The binder covers a mixed surface of the endoribonuclease YbeY from Candidatus Uhrbacteria, spanning a helix, several strands and neighbouring loops. Hydrophobic and aromatic side chains lie there among polar and acidic ones.

The target sequence, which may be a single domain of the protein: MIVFEVNFGTLKGGQRVPRRRIAAVFGATSRILKLSGRRSVSVAFVNTPAMRQLNEAYHGERGVTDVLAFPSDALSGRDGYLGEIVLHYSRAKQQAQARGVSVRRELDLLLVHGLLHLLGYDHDTDTKRARMFRLQDRILNL

The starting binder, a nanobody (VHH) of 114 residues: DVQLQESGGGLVQAGGSLRLSCAASGSSLRIAYGGWWRQAPGKEREFVARIIGDIVTRLADSVKGRFTISIDSAENTLALQMNRLKPEDTAVYYCFAWFGREYWGQGTQVTVSS

The two are predicted to dock like this:
């Protein structure tokens, strides 16, 4: 079971993903991966300046990105805390438009993507990338 | 070479307040991700608070409503405002911040007398 807290930062009204939607996405991930035990995640929507700073600190790259995943340290992980998924709404909206999907659908994808990273999946090889994307499609019923 | 230095610790009476500060040096990057842990004598290190950007992502139940974590981007410091202090808050407080990996400060002593 994956429990979570979400902080929407400065997002308002319709920009905020319903908590029940986040729960559904994380629940589907837990079922498909057959995860046991209680896990917890923090979800945060940050503004452009914060994402720029985080992206530089985490990846060493300038600019903003759509999602970052910060795995917990060993001490925090003993409680089942996986870490943080950090999203940038405006970047997700741009990507949704480019893909021809709703922003809510794009945010679902980014939430799954971040969660898989916190669970130890990555895409630093073609094989791992293909596996990770197939898992994302299964979780989102694509 | 990143170094973190805590300040603002000391002795305070129960019910009082302290403000801890954590300054980063040795990097051109600004603090965007950090937090606080504490360790009381004879006990395991305990999580206190975590912040990403201007978003508090995790706060220990024992300090909710009493402690506030913030980042001052202009000063490049991480702060912990501690109000309504209790004797059980007595500990060495360590800051950490992320600059490609976690960096830890040396710790600052907070002692709350009854």
């Amino acid at each position: 079971m994956i429990v979570f807290e979400v902080n929407f930062g400065t997002l308002k009204g319709g920009q905020r993903v319903p908590r029940r939607r986040i729960a559904a996405v994380f629940g589907a991930t837990s079922r498909i991966l057959k995860l046991s035990g209680r896990r917890s995640v923090s979800v945060a929507f940050v503004n452009t300046p914060a994402m720029r700073q985080l992206n530089e600190a985490y990846h060493g790259e300038r600019g903003v990105t759509d999602v970052l995943a910060f795995p917990s340290d060993a001490l925090s992980g003993r409680d089942g805390y996986l870490g943080e998924i950090v999203l940038h709404y405006s970047r997700a909206k741009q990507q949704a438009q480019a893909r021809g999907v709703s922003v809510r659908r794009e945010l679902d994808l980014l939430l799954v993507h971040g969660l898989l990273h916190l669970l130890g999946y990555d895409h630093d090889t073609d094989t791992k990338r293909a596996r990770m994307f197939r898992l994302q499609d299964r979780i989102l019923n694509l | 070479d990143v170094q973190l230095q805590e300040s603002g610790g000391g002795l305070v009476q129960a019910g009082g307040s302290l403000r801890l500060s954590c300054a980063a040096s040795g990097s051109s990057l600004r603090i965007a991700y950090g937090g606080w842990w504490r360790q009381a004598p004879g006990k395991e290190r305990e999580f206190v608070a975590r912040i990403i950007g201007d978003i508090v992502t995790r706060l220990a139940d024992s300090v909710k409503g009493r402690f506030t974590i913030s980042i001052d981007s202009a000063e490049n410091t991480l702060a912990l405002q501690m109000n309504r202090l209790k004797p059980e808050d007595t500990a060495v407080y360590y800051c950490f911040a992320w600059f490609g990996r976690e960096y830890w400060g040396q710790g600052t002593q907070v002692t709350v007398s009854s």

All structures and outcomes here are computed, so each change in binding is a model's prediction and not a measurement. Residues are numbered sequentially along each chain, without an antibody numbering scheme. Each candidate adds one binder mutation to the running best, which at first is the starting design.

## Candidate 1: A32->S

Binder A32, in CDR1, rests against Q53 and L54 on the target's helix. The prediction for A32->S is essentially no change in binding, and the running best keeps its alanine.

Serine touches the same residues. It is only a little larger than alanine, and its hydroxyl finds no hydrogen-bond partner on the target, which probably explains why the two behave alike.

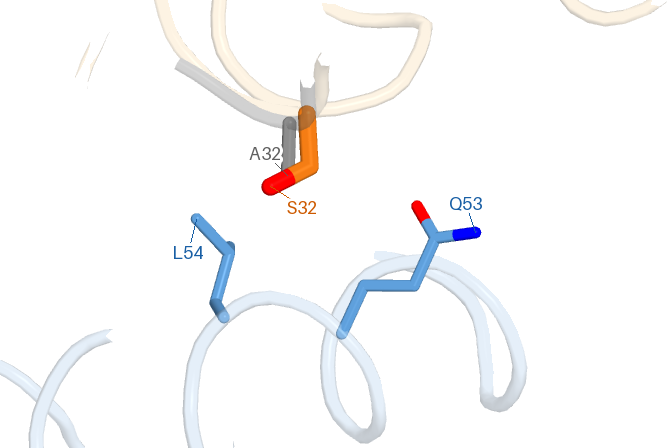
A32->S beside target Q53 and L54, with the old side chain in gray, the new one in orange and the target's residues in blue. In every panel, a dashed line is a polar contact in that particular model; the text follows the consensus of the predictions, so the two can differ.

## Candidate 2: I52->K

Binder I52, in CDR2, nestles among the target's L54, F70, E84 and V86. With I52->K, the binder is predicted to bind far more weakly than the running best, and the mutation is dropped.

The model cannot place this variant reliably on the target. Although lysine could in principle pair with E84, the rest of the site is hydrophobic. Pushing a charge into it while giving up isoleucine's compact, branched shape likely costs more than a salt bridge could repay.

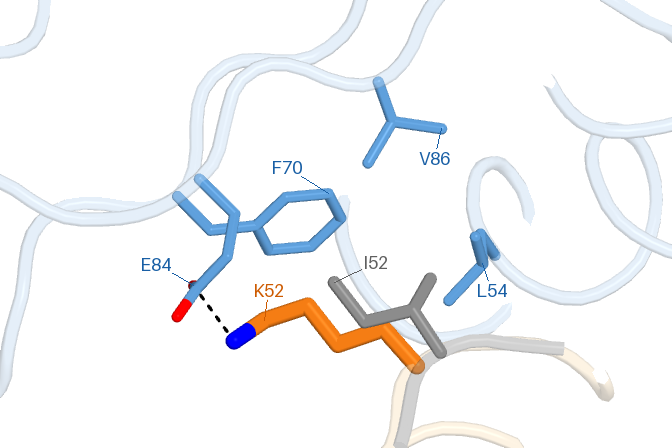
I52->K with target L54, F70, E84 and V86.

## Candidate 3: Y33->F

The ring of binder Y33, in CDR1, lies against target F70. Should the binder carry Y33->F, its affinity is expected to rise, and this candidate becomes the running best.

Phenylalanine keeps the contact with F70, so the contacts alone do not explain the gain. One possibility is that the tyrosine hydroxyl, which makes no hydrogen bond to the target, is a burden in these nonpolar surroundings.

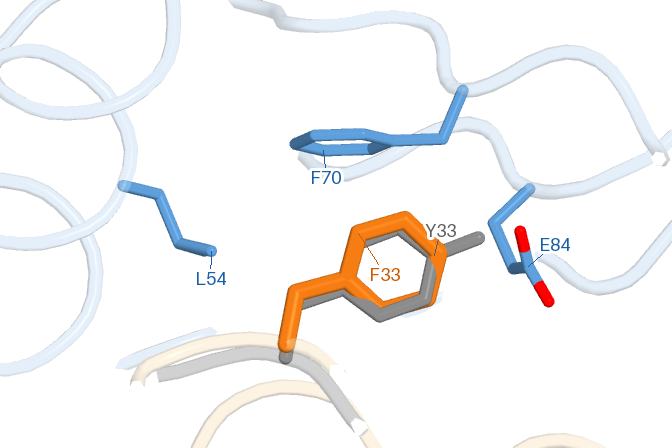
Y33->F with target L54, F70 and E84.

## Candidate 4: R58->I

Binder R58, in CDR2, forms a salt bridge with target D79 and leans on Y81. The model rates R58->I a large loss in binding, so arginine stays.

No dependable pose emerges, leaving no new contacts to inspect. Isoleucine branches close to the backbone and has neither a polar group nor a flat face. It may therefore be a poor match for a site made of an aromatic ring and an acidic neighbour.

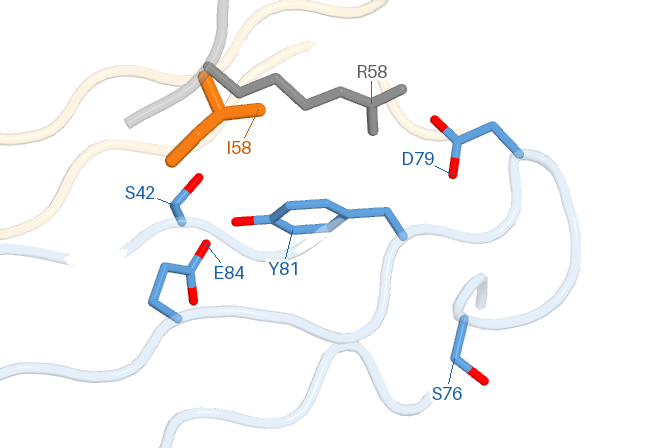
R58->I with target S42, S76, D79, Y81 and E84.

## Candidate 5: T57->W

Binder T57, in CDR2, hydrogen-bonds through its backbone to target S42, and it both touches and hydrogen-bonds to E84. By the model's reckoning, the T57->W variant is a weaker binder than the running best, and it is set aside.

Tryptophan makes no consistent contact with the target, and even the backbone bond goes. The large ring probably cannot fit where threonine sits, and it lacks the hydroxyl that suits a neighbouring carboxylate.

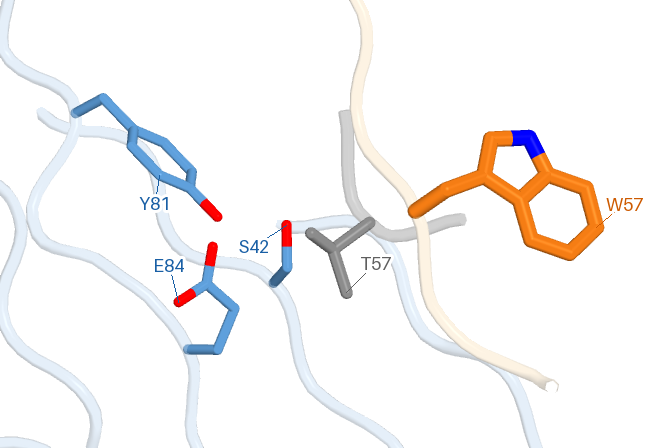
T57->W with target S42, Y81 and E84.

## Candidate 6: R58->S

This mutation also replaces binder R58, which pairs with target D79 and lies against Y81. R58->S is predicted to leave the binder inferior to the running best, and it is not kept.

The position of the binder is again uncertain, though the predicted loss is smaller than with isoleucine. Serine is polar but very short, so it plausibly gives up arginine's interactions without covering Y81 or offering anything in exchange.

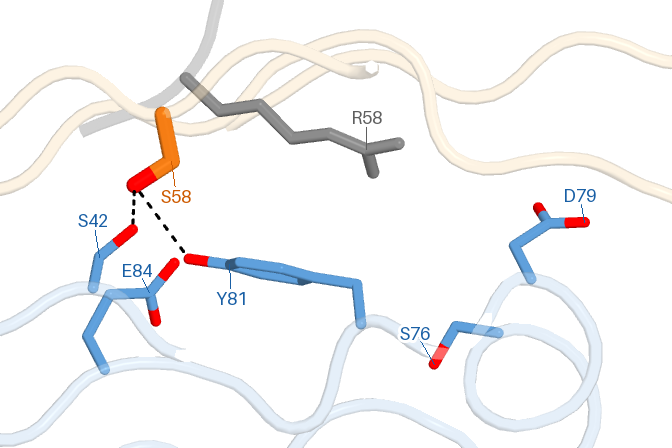
R58->S with target S42, S76, D79, Y81 and E84.

## Candidate 7: T57->S

Binder T57 is hydrogen-bonded to the target's S42 and E84 and also presses against the latter. For T57->S, the computed affinity is about level with the running best, which retains threonine.

Serine preserves all of these interactions. Elsewhere, binder E102 and W104 come against target D73, W104 also reaches L75, and binder I52 loses touch with V86, with no clear net effect. Taken with the tryptophan result, this suggests that a small side chain with a hydroxyl suits the position and that threonine's methyl group is dispensable.

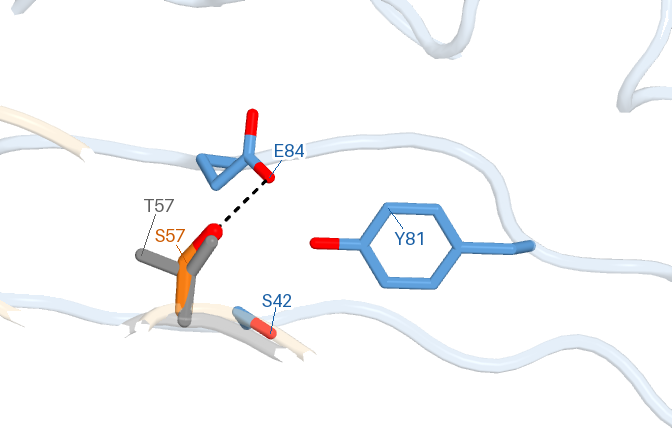
T57->S with target S42, Y81 and E84.

## Candidate 8: R58->H

Here histidine takes the place of binder R58, the partner of target D79 and Y81. The binding prediction for R58->H is a large gain, and the candidate, which also carries F33, becomes the running best.

Histidine stays against Y81, the salt bridge to D79 disappears, and the binder shifts on the target. Binder F33 gains target Y58, framework F47 gains L75, and framework W37 trades L75 for A74. Binder E44 loses a salt bridge to target R78, and binder R50 no longer lies snugly against E84.

The bridge to D79 is evidently not essential in the model. A compact, flat, polar ring may fit beside Y81 in a way that lets the binder settle onto more hydrophobic surface. With so many contacts changing together, no single one can take the credit.

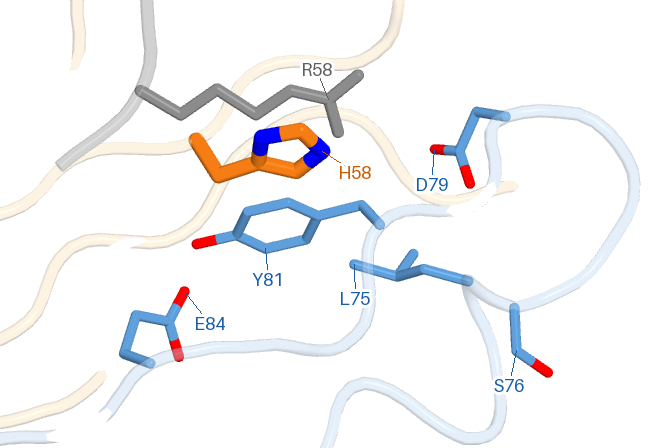
R58->H with target L75, S76, D79, Y81 and E84.

## Candidate 9: H58->W

Binder H58 now sits against target Y81. With H58->W, modelled binding is far weaker than that of the running best, so histidine remains.

The binder moves again, and tryptophan lies on the target's E5, N7, S42, V43 and A44 instead of Y81. Binder R50 hydrogen-bonds to S42 and Y81, and binder F33 meets E84. However, the contacts of binder F33, W37 and F47 with target Y58, A74 and L75, respectively, are all lost. The double ring is probably too large for histidine's place, and the many contacts it finds elsewhere do not compensate.

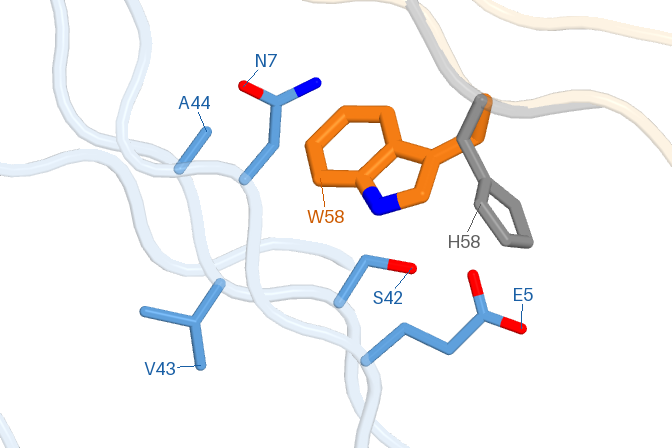
H58->W with target E5, N7, S42, V43 and A44, the old binder laid onto the new pose.

## Candidate 10: R30->K

Binder R30, in CDR1, only grazes target Q53. Should the binder carry R30->K, its predicted affinity holds roughly steady, and the mutation is not carried forward.

Lysine brushes Q53 just as lightly. Exchanging one long, positive side chain for another at the rim of the interface presumably alters little that the target can sense.

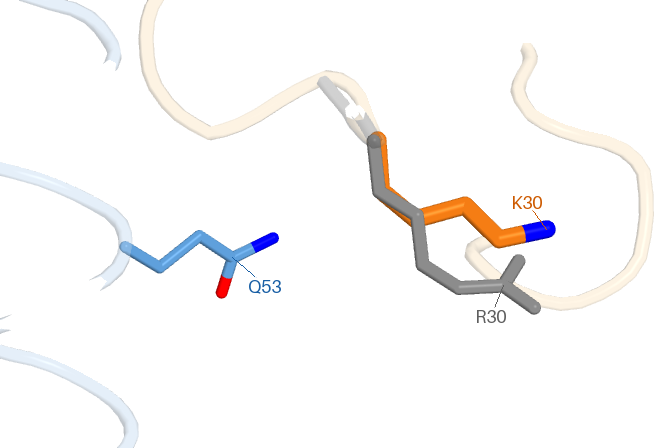
R30->K with target Q53.

## Candidate 11: G53->L

Binder G53, in CDR2, has no side chain and makes only glancing contact with target L54. By the model's reckoning, G53->L gives a stronger binder than the running best, and it is carried forward along with F33 and H58.

Leucine rests against A50 and L54 on the target's helix. It likely covers nonpolar surface that glycine leaves open, extending the hydrophobic patch that neighbouring binder I52 already forms with L54.

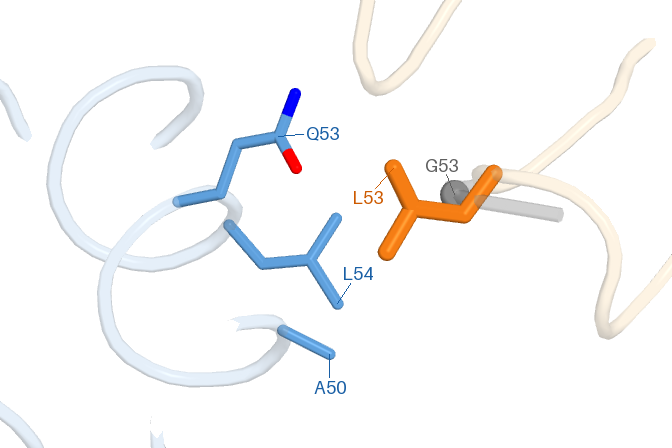
G53->L with target A50, Q53 and L54.

## Candidate 12: H58->N

The ring of binder H58 is in contact with target Y81. H58->N is expected to make the binder inferior to the running best, and it is dropped.

Asparagine still touches Y81, but binder F47 loses its contact with target L75. The amide can mimic some of histidine's polar character, yet it is smaller and not aromatic. It may be less able to hold the arrangement that brings the framework onto L75, so merely reaching Y81 appears insufficient.

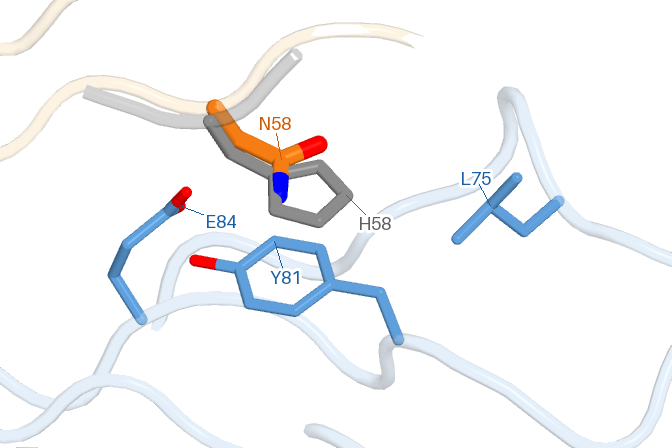
H58->N with target L75, Y81 and E84.

## Candidate 13: R50->E

Binder R50, in CDR2, forms a salt bridge with target E84, hydrogen-bonds to the backbone of F70 and P71, and lies along S72. For R50->E, the model predicts a large loss of binding, and arginine is retained.

The variant has no trustworthy pose. Glutamate would put a negative charge near E84 and cannot donate hydrogen bonds to backbone carbonyls. Both effects probably contribute, though this one mutation cannot separate them.

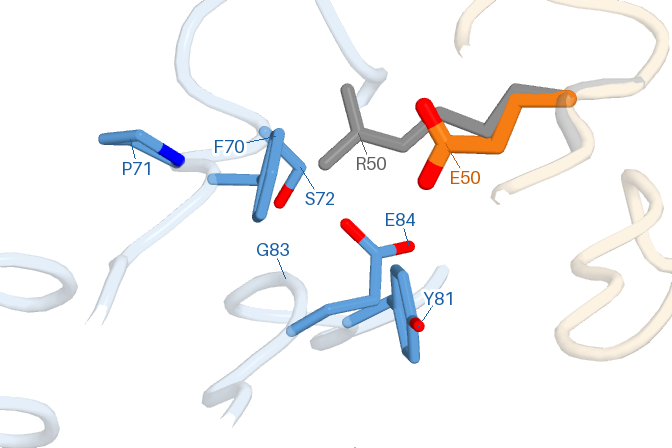
R50->E with target F70, P71, S72, Y81, G83 and E84, the variant laid onto the earlier design's pose.

## Candidate 14: I55->N

Binder I55, in CDR2, touches target V46 and hydrogen-bonds through its backbone to N7. With I55->N, the binder is computed to bind more weakly than the running best, which keeps its isoleucine.

Asparagine only skims N7, having lost both the backbone bond and the contact with V46. Binder L53 now reaches V46 and binder H58 hydrogen-bonds to D79, but these do not make up the difference. A hydrophobic side chain against V46 may help hold the loop where its backbone can meet N7.

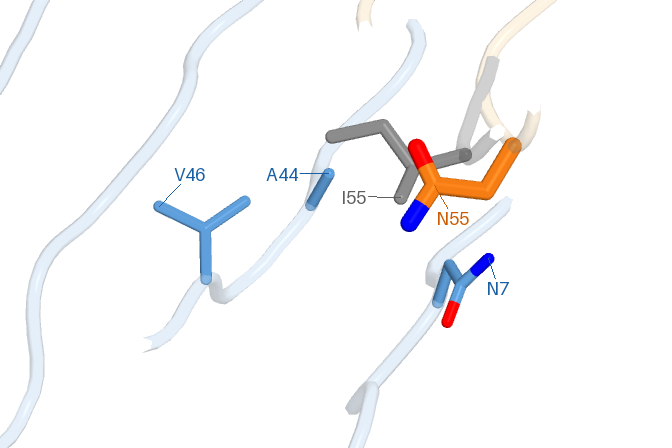
I55->N with target N7, A44 and V46.

## Candidate 15: L29->S

Binder L29, in CDR1, lies against E56 on the target's helix. Should the binder carry L29->S, its affinity is expected to stay about the same, and the running best is unchanged.

The shorter serine scarcely reaches E56. Leucine's contact with this charged residue at the edge of the site apparently contributes little.

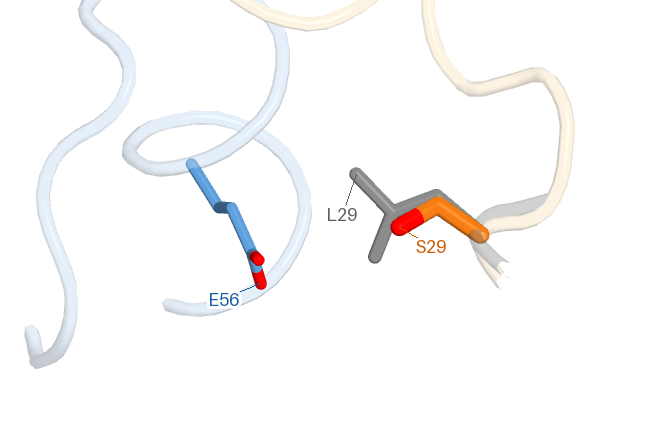
L29->S with target E56.

## What the predictions favor

The best design overall is candidate 11, which carries Y33->F, R58->H and G53->L. It is predicted to bind far better than the starting design, and its interface is modelled with confidence.

Its sequence: DVQLQESGGGLVQAGGSLRLSCAASGSSLRIAFGGWWRQAPGKEREFVARIILDIVTHLADSVKGRFTISIDSAENTLALQMNRLKPEDTAVYYCFAWFGREYWGQGTQVTVSS

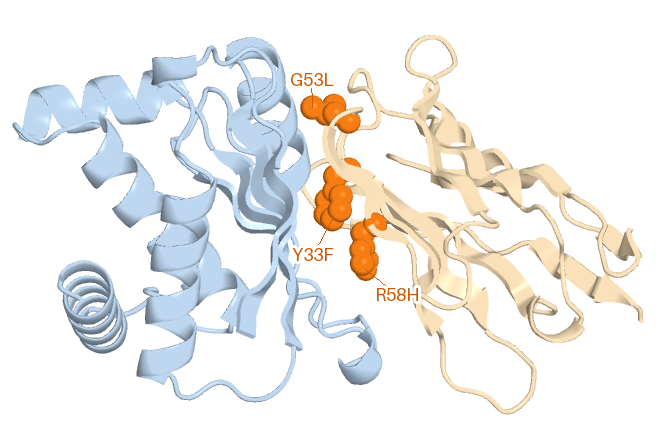
The whole final complex, with the target in pale blue, the binder in pale orange and the side chains that differ from the start as orange spheres.

The predictions favor hydrophobic binder side chains over the target's helix and adjoining strands: I52 against L54 and F70, L53 against A50 and L54, and I55 against V46. At binder position 33, phenylalanine is preferred to tyrosine and lies against target Y58 and F70. Binder W37 and F47 cover target L75, W98 touches target Y58, and G100 shares a backbone hydrogen bond with A57, although none of these four binder positions is varied here.

The polar positions call for a close match. The model favors arginine at binder position 50, facing target E84 and the backbone of F70 and P71, and a small hydroxyl-bearing residue at 57. At 58, beside target Y81, histidine does best of the residues tried, even without arginine's salt bridge. Binder positions 29, 30 and 32 tolerate the changes tested but gain nothing from them.

The predictions argue against lysine in the hydrophobic site at binder position 52, a reversed charge at 50, a polar amide at 55, and bulky tryptophan at 57 or 58. They also argue against isoleucine, serine or asparagine at 58, where this target appears to want a compact, polar ring.